Mutational analysis of a nanobody designed against a TonB family protein

The target is a TonB family protein from Phenylobacterium sp.

Target sequence: MDLIAASLLLQAATASLPGEVAEARWKRVPSAYERALAYPSQASKTRTAGQATLKCKINDIGAPAHCSVHSEAPAGYGFGKALMSLRSKMRFHAPKAGEDPWVLIAVRFDPDPRKALLIH

Starting nanobody, numbered sequentially like the target: EVQLQASGGGLVQAGGSLRLSCAASRSIEDFLNLGWYRQAPGKQRELVASILRNGLIFYPDSVKGRFAISRDNAENTVYLQMNSLKPEDTAVYYCNTHLGINEQFWGQGTQVTVSS

Predicted structure:
């Protein structure tokens, strides 16, 4: 009974819309350290949190390619450029034959040092 | 191009302290970080400490509470104060900086040896 229910819940939980980056698709997430290095200087000075979304084609080794900034918020801080600079720190499961290789990659940038590897 | 000159290594008994210095060939205010890595024989190079442009500081658990990184922008220098040293801290220590996420520069290493 619980095994069947758990299987159905796992299937529903892993179902995702086309172009959405589901948890199962990441192989390497940029570390908190790497995200902190990329933090836009203007946003860091004002302690402004933000997010950006890239649209990328995932190649056959799982690396993002042909990326463009899909969106960023707030505008004017460079969060899109910051996320673009992190492309080399991203890996995904490569698309299988017949899968849509295009994905949206969304990352939040938080200025709170407790979200990074600091002494607490 | 950036040149980094690390110094301050040496031999010390367990429980002792050392202070490493890393002088940069240019102003460090535009660097994304200044940091220290170490590599013991047969091991991969690992992050020991990094201070970012915005003042955030990162340490792995293995050194947290024992090591302290600081910088002096006027002297273009970063320091690593290493306290309560253990034989496991024996390694070559390298200073490093990023100008961009994928644009790293490394100094020559300085040997730290901790005897029991």
């Amino acid at each position: 009974m619980d095994l069947i229910a758990a299987s159905l819940l796992l299937q529903a939980a892993t179902a995702s819309l086309p172009g959405e980056v589901a948890e199962a698709r990441w192989k390497r997430v940029p570390s908190a350290y790497e995200r902190a290095l990329a933090y836009p200087s203007q946003a860091s000075k004002t302690r402004t949190a933000g997010q950006a979304t890239l649209k990328c084609k995932i190649n056959d080794i799982g690396a993002p390619a042909h990326c463009s900034v899909h969106s960023e918020a707030p505008a004017g801080y460079g969060f899109g450029k910051a996320l673009m600079s992190l492309r080399s720190k991203m890996r995904f499961h490569a698309p299988k034959a017949g899968e849509d290789p295009w994905v949206l990659i969304a990352v939040r940038f938080d200025p709170d040092p407790r979200k990074a590897l600091l002494i607490h | 191009e950036v040149q980094l000159q690390a110094s301050g290594g040496g031999l010390v008994q367990a429980g002792g302290s050392l202070r490493l210095s890393c002088a940069a060939s240019r102003s460090i205010e535009d660097f994304l970080n200044l940091g220290w890595y170490r590599q013991a024989p047969g091991k991969q190079r690992e992050l020991v400490a990094s201070i970012l442009r915005n003042g955030l500081i990162f340490y792995p658990d293995s050194v947290k509470g024992r090591f302290a990184i600081s910088r002096d922008n006027a002297e273009n220098t970063v320091y690593l104060q290493m306290n309560s040293l253990k034989p496991e801290d024996t390694a070559v220590y390298y200073c490093n900086t990023h100008l961009g996420i994928n644009e790293q520069f490394w100094g020559q290493g300085t040997q730290v040896t901790v005897s029991s």

All structures and effects on binding described here are computed rather than measured, and rest on how a predictive model judges each interface.

1. The first step applies S50F, I57F and N102L to the starting design, the initial incumbent. Binder S50 in CDR2 hydrogen-bonds to and lies against target Y33, I57 has no lasting contact, and N102 in CDR3 hydrogen-bonds to target S88. Predicted binding goes down sharply, and the variant is set aside. No reliable complex emerges. Both hydrogen-bonding side chains have become hydrophobic, which may matter, but the three effects cannot be separated.

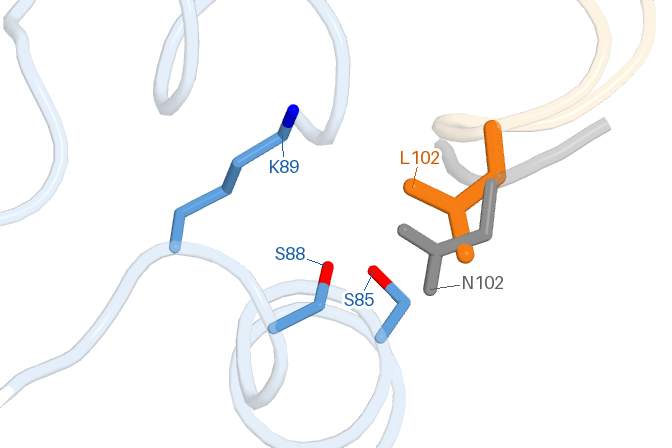
N102L near target S85, S88 and K89, with the old side chain in gray, the new one in orange and target residues in blue. Here and below, any dashes link polar atoms that lie close in one sampled model; the text goes by what most predictions agree on, which may be fewer bonds.

2. The next mutations, all in CDR2, are S50N, R53V and I57K. Binder S50 bonds to target Y33, R53 only grazes target Y39 and S41, and I57 makes no steady contact. The combination is predicted to hurt binding badly, so the incumbent stays. The variant has no dependable placement. Asparagine is polar like serine but larger, and may fit poorly beside the tyrosine.

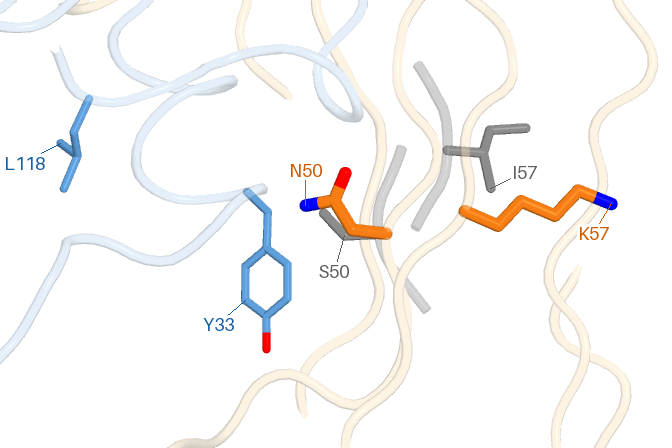
S50N and I57K, shown with target Y33 and L118.

3. This step combines L52V, F58V and I101W. Binder L52 rests on target Y33, A36 and L37, F58 on target A32, Y33 and A36, and I101 on target L37, A38, S85 and L86. Given these mutations, the variant is expected to fall far short of the incumbent. Its orientation is unresolved. The valines plausibly leave the hydrophobic helix face undercovered, while tryptophan may be too bulky for the isoleucine's site.

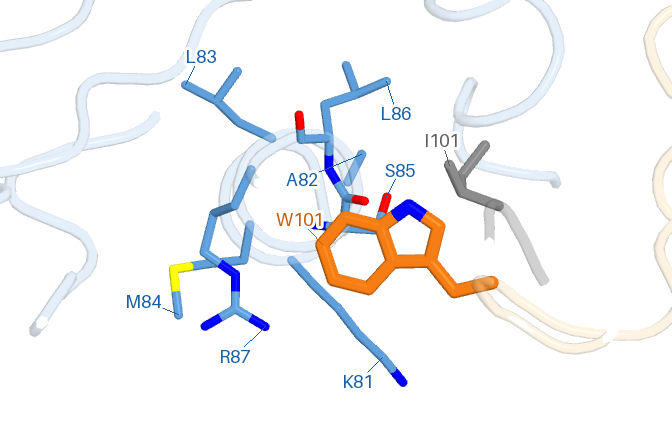
I101W, superimposed on the earlier pose, beside target residues K81 to R87.

4. Here N33W is paired with N102L. Binder N33 in CDR1 hydrogen-bonds to target Y33 and touches target L37, while N102 bonds to target S88. In silico, affinity declines steeply relative to the incumbent, and no trustworthy arrangement is found. Tryptophan could crowd the helix, although N102L, shared with step 1, could equally be responsible.

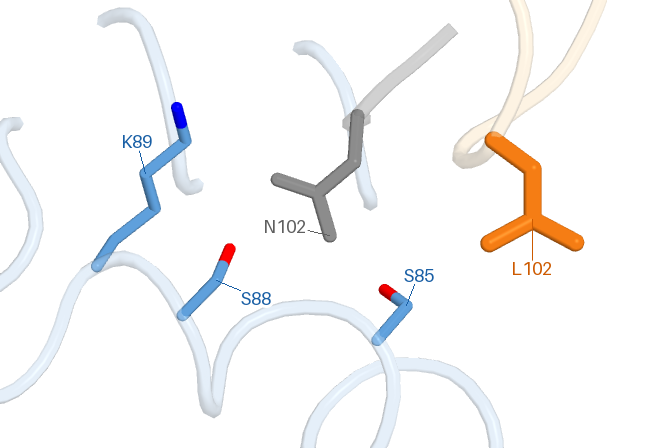
N102L, overlaid on the earlier pose, with target S85, S88 and K89.

5. The mutations L32M, S50M and H98V span all three CDRs. Binder L32 brushes target L37, S50 bonds to target Y33, and H98 lies against target L37. Much weaker binding is computed, and the incumbent is retained. With no credible complex to inspect, the cause is open, though exchanging small, polar serine for a long methionine may disturb the fit at Y33.

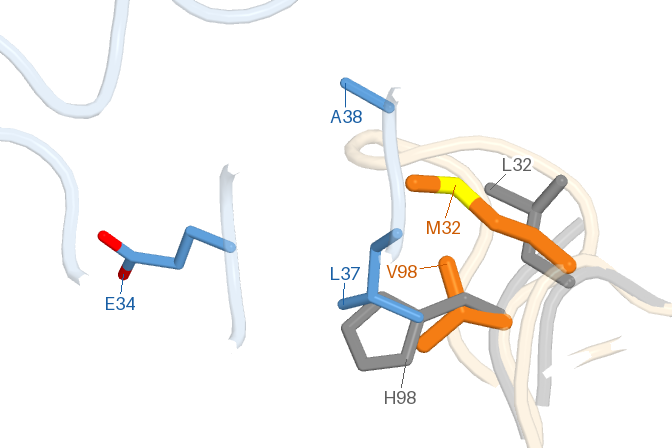
L32M and H98V, placed on the earlier pose, near target E34, L37 and A38.

6. This step introduces L32H and N54S. Binder L32 lightly touches target L37, and N54 in CDR2 hydrogen-bonds to target S44. Predicted binding falls greatly, and the pair is not kept. The model cannot place the variant with confidence. Histidine may be too polar beside the target leucine, or serine too short to reach S44 in this pose.

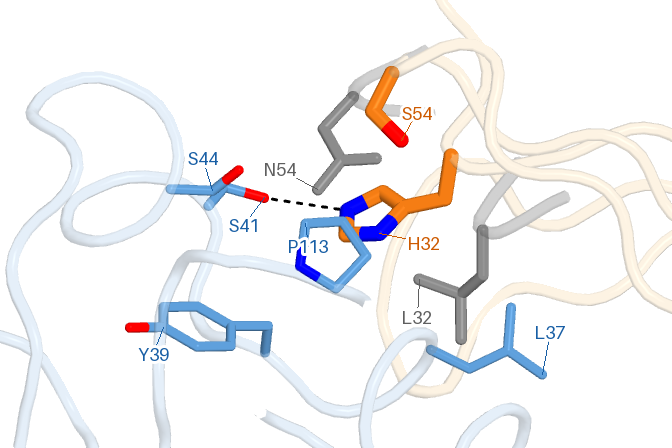
L32H and N54S, with target L37, Y39, S41, S44 and P113.

7. Next come F58Y, Y59W and I101E. Binder F58 covers target A32, Y33 and A36, Y59 has no stable contact, and I101 sits against target L37, A38, S85 and L86. Together they are predicted to harm binding severely, leaving the incumbent unchanged. No binding mode is well supported. Placing a charged glutamate on a largely nonpolar patch is a likely liability, though it is not tested alone.

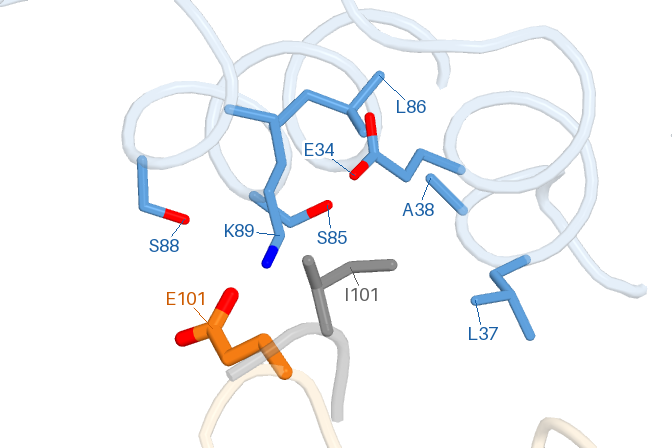
I101E, superimposed on the earlier pose, among target residues including L37, A38, S85 and L86.

8. The single mutation L52F alters the CDR2 leucine that rests on target Y33, A36 and L37. The variant is expected to surpass the incumbent in binding, and replaces it. Binder F52 meets the same residues, and its broad nonpolar ring probably covers them more fully. Binder H98 now reaches target Y33, N54 settles against target S44, and N102 adds a hydrogen bond to target K89. In exchange, binder S50 loses its hydrogen bond and close contact with target Y33, and F58 leaves target A36.

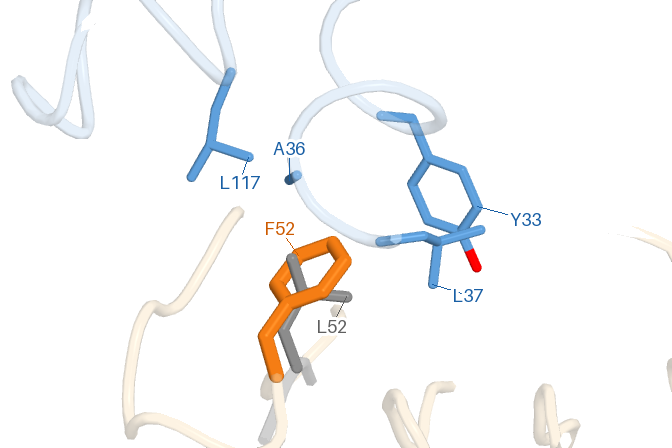
L52F with target Y33, A36, L37 and L117.

9. This step combines F52Y and R53S. Binder F52 lies on target Y33, A36 and L37, and R53 now hydrogen-bonds to target S41. In silico, affinity drops far below that of the incumbent, which stands. The complex is no longer well defined. The added hydroxyl may be unwelcome on a hydrophobic surface, or serine may be unable to replace the arginine's bond.

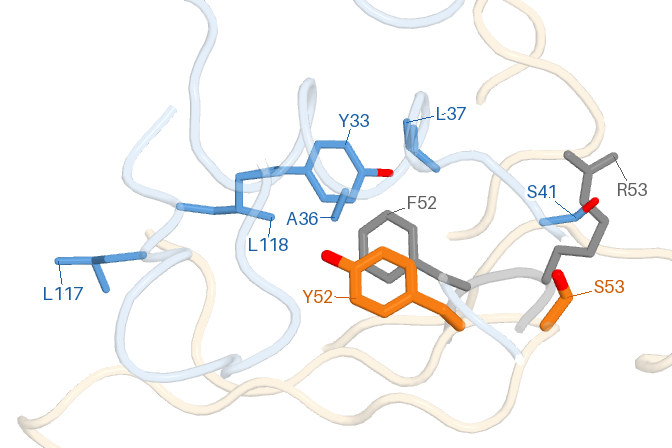
F52Y and R53S, with target residues including Y33, A36, L37 and S41.

10. The mutation N102G removes the CDR3 side chain that hydrogen-bonds to target S88 and K89. Weaker binding is computed, and the asparagine is kept. Glycine makes no lasting contact, and the nanobody shifts. Binder Y37 and S50 engage target Y33 and R53 bonds to target S44, but binder N33 releases target Y33 and L37, and N54 no longer lies against S44. The lost bonds or a more flexible loop could account for the decline.

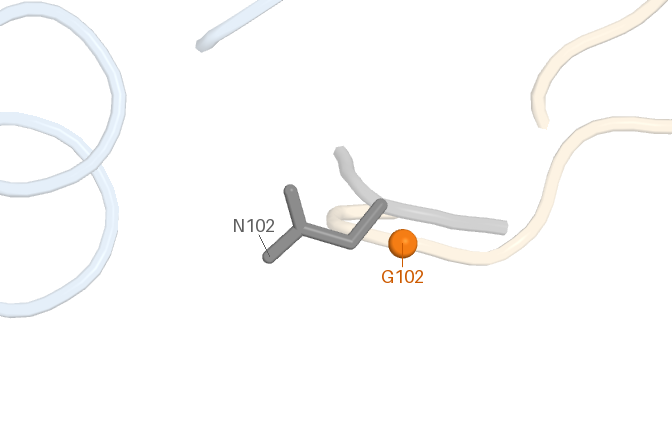
N102G, with the previous binder superimposed on the new pose.

11. The mutations here are S50T, H98K and I101A. Binder S50 only skims target Y33, H98 contacts target Y33 and L37, and I101 touches target L37, A38, S85 and K89. Predicted binding goes down markedly, and none is carried forward. The variant finds no convincing orientation. Alanine offers less hydrophobic surface and lysine brings charge beside L37, so either may weaken the hold of CDR3.

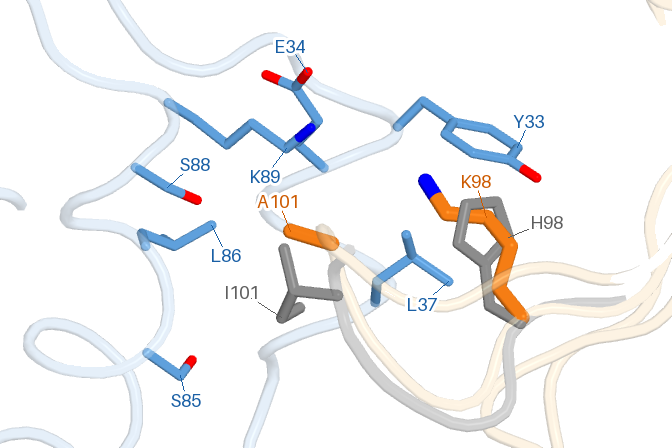
I101A and H98K, overlaid on the earlier pose, with target residues including Y33, L37, S85 and K89.

12. This step brings together R53N, L56F and Q104E. Binder R53 hydrogen-bonds to target S41, L56 rests on target P113, and Q104 has no steady contact. The set is predicted to help binding, and the variant becomes the incumbent. In a shifted pose, binder N53 hydrogen-bonds to target S41 and S44 and to the backbone of S41 and K45, while lying against S44 and K45. F56 spans target D112 and P113, and E104 remains without a partner. Binder L32 gains target S41, and framework Y37 and S50 engage target Y33, whereas the contacts of binder N33 with L37, N54 with S44 and H98 with Y33 lapse. A compact amide plausibly suits this polar helical segment, as a ring suits proline, but no mutation can be credited individually.

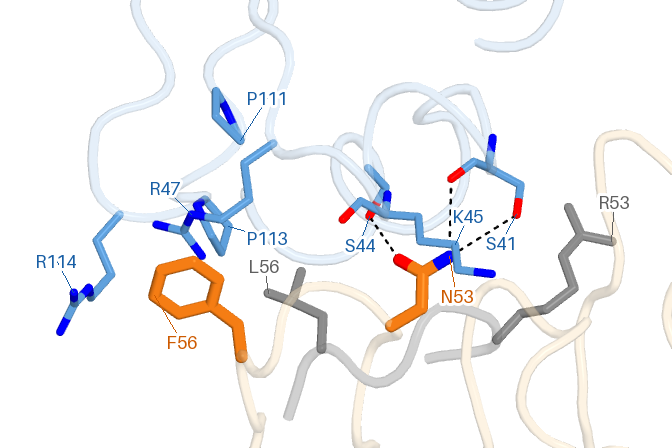
L56F and R53N, with target residues including S41, S44, K45 and P113.

13. The next pair is S50L and I101V. Binder S50 lies against target Y33, and I101 now touches target K81 and A82. The variant is expected to bind far less well than the incumbent and is discarded. Its placement is uncertain. Every replacement of S50 so far is larger than serine and accompanies a steep predicted loss, suggesting limited room, although other mutations are always present.

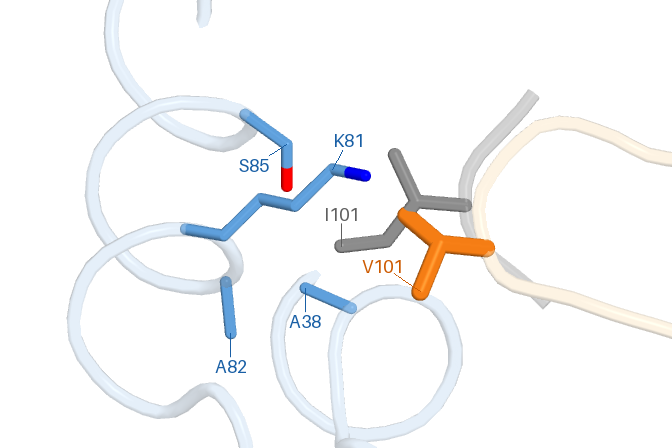
I101V, placed on the earlier pose, with target A38, K81, A82 and S85.

14. This step pairs N54S with G100D. Binder N54 hydrogen-bonds through its backbone to target R47 and also bonds to the backbone of target P111, while G100 in CDR3 has no stable contact. In silico, affinity improves over the incumbent, and both mutations are carried forward. S54 keeps only the bond to R47, and D100 finds no steady partner. Binder F56 gains target P111 and I101 gains target A38. The smaller serine may let F56 approach the target loop, but an indirect effect of D100 is also possible. N54S also appears in step 6, so its companion mutation or the surrounding pose probably matters.

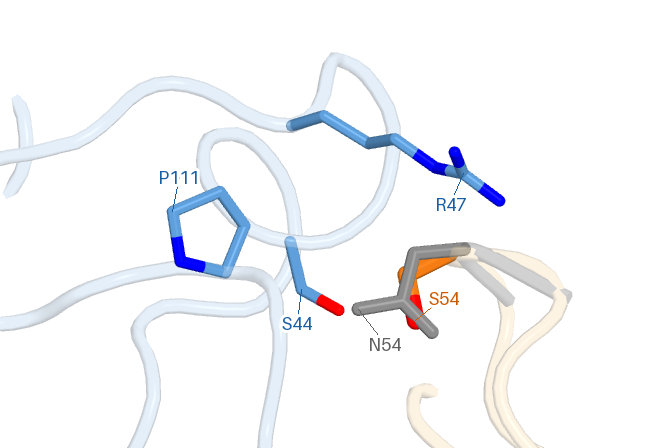
N54S with target S44, R47 and P111.

15. The single mutation S54D changes the binder residue whose backbone bonds to target R47. Far weaker binding is computed, and serine stays. No reliable complex forms. Although aspartate might be expected to pair with arginine, its charge may instead sit unfavorably near the backbone carbonyl of target P111.

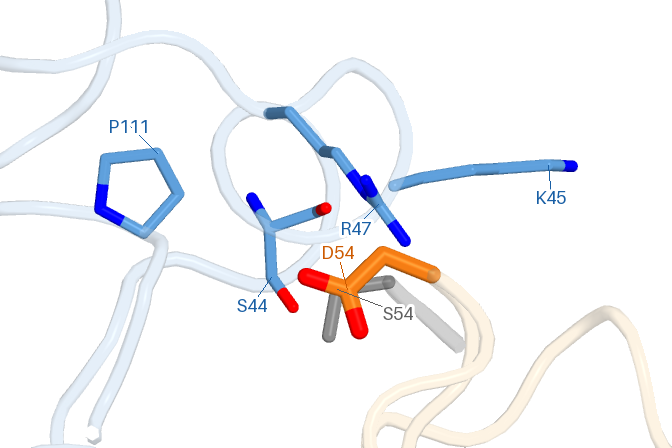
S54D, superimposed on the earlier pose, with target S44, K45, R47 and P111.

16. The mutation I101S replaces the CDR3 residue that lies against target L37, A38 and S85. Predicted binding goes down, and isoleucine is retained. Serine touches only A38, and binder K64 comes close to the like-charged target R114. The loss suggests that position 101 needs enough nonpolar bulk to bridge the two helical segments.

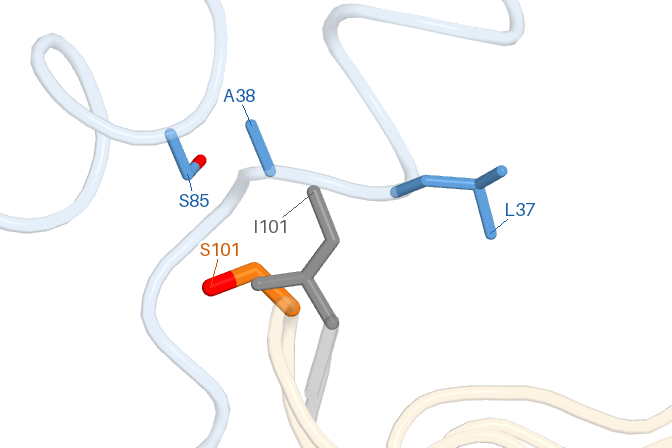
I101S with target L37, A38 and S85.

17. Here F52H accompanies L99I. Binder F52 covers target Y33, A36 and L37, while L99 in CDR3 only brushes target S41. The pair is predicted to hurt binding greatly and is not adopted. The model settles on no clear arrangement. Histidine is smaller and more polar than phenylalanine and may suit this patch poorly, though L99I could contribute.

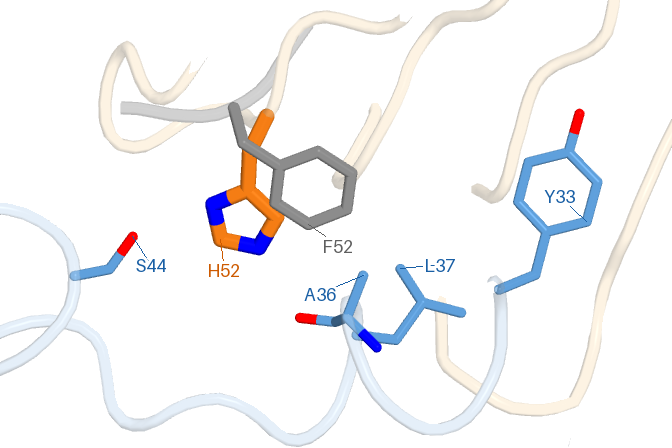
F52H with target Y33, A36, L37 and S44.

18. This step introduces N33G and restores two starting residues through F52L and S54N. Binder N33 now only grazes target Y33 and L37, F52 rests on target Y33, A36 and L37, and the S54 backbone bonds to target R47. The variant is expected to fall well short of the incumbent, and lacks a dependable pose. The large loss is consistent with undoing step 8 and part of step 14, while glycine may also loosen CDR1.

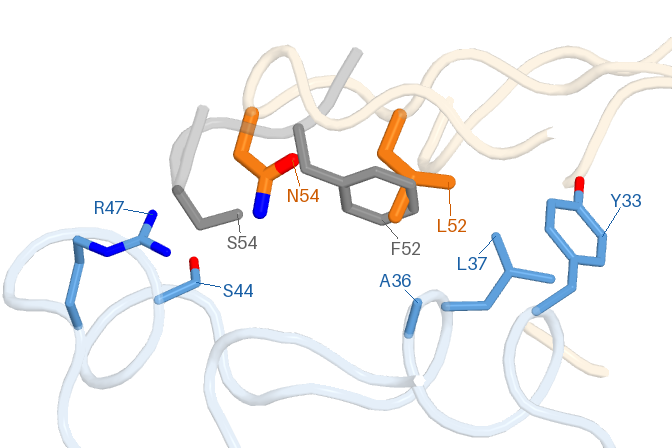
F52L and S54N, with target Y33, A36, L37, S44 and R47.

19. The single mutation F52I exchanges the ring lying on target Y33, A36 and L37 for a branched aliphatic side chain. In silico, affinity declines sharply, and the incumbent holds. Binder I52 keeps A36 and L37 but loses Y33. Binder N33 and S50 regain hydrogen bonds to target Y33, and N33 again touches target L37, but binder Y37 loses its bond to Y33 and L32 leaves target L37 and S41. Hydrophobicity alone appears insufficient, and the reach and flat shape of phenylalanine probably matter.

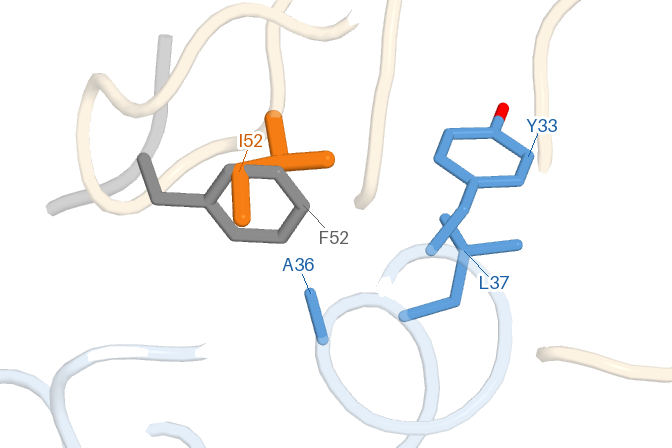
F52I with target Y33, A36 and L37.

The best design overall is that of step 14, carrying L52F, R53N, N54S, L56F, G100D and Q104E. It is predicted to bind far better than the starting nanobody, and its interface is modelled with confidence.

Final sequence: EVQLQASGGGLVQAGGSLRLSCAASRSIEDFLNLGWYRQAPGKQRELVASIFNSGFIFYPDSVKGRFAISRDNAENTVYLQMNSLKPEDTAVYYCNTHLDINEEFWGQGTQVTVSS

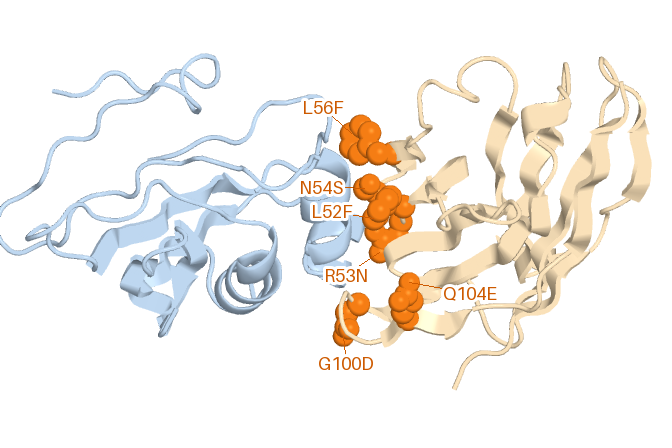
The final complex, with the target in pale blue, the binder in pale orange and side chains that differ from the start as orange spheres.

The predictions favor a binder that covers the target's helical face at A32, Y33, A36, L37 and A38 with nonpolar side chains. The clearest preference is for phenylalanine at binder position 52, which outperforms both leucine and isoleucine in single substitutions. Binder F58, L32 and H98 extend this coverage, while S50 and framework L47 lie against target Y33 and framework Y37 hydrogen-bonds to it. At binder position 101, isoleucine is favored over serine, and links target L37 and A38 to S85.

Around target S41, S44, K45 and R47, the favored design uses compact, neutral, polar residues, with N53 supplying hydrogen bonds and S54 bonding through its backbone. Beside them, the ring of binder F56 lies on target R47 and the P111 to P113 loop. These three choices arise only in combinations, so their individual value is less certain, and the contacts do not explain any role for binder D100 or E104.

The predictions argue against isoleucine at binder position 52, aspartate at 54, serine at 101 and, at least in the earlier pose, glycine at 102. More tentatively, since the evidence comes from combined mutations, they disfavor anything larger than serine at 50 and polar rings at 52.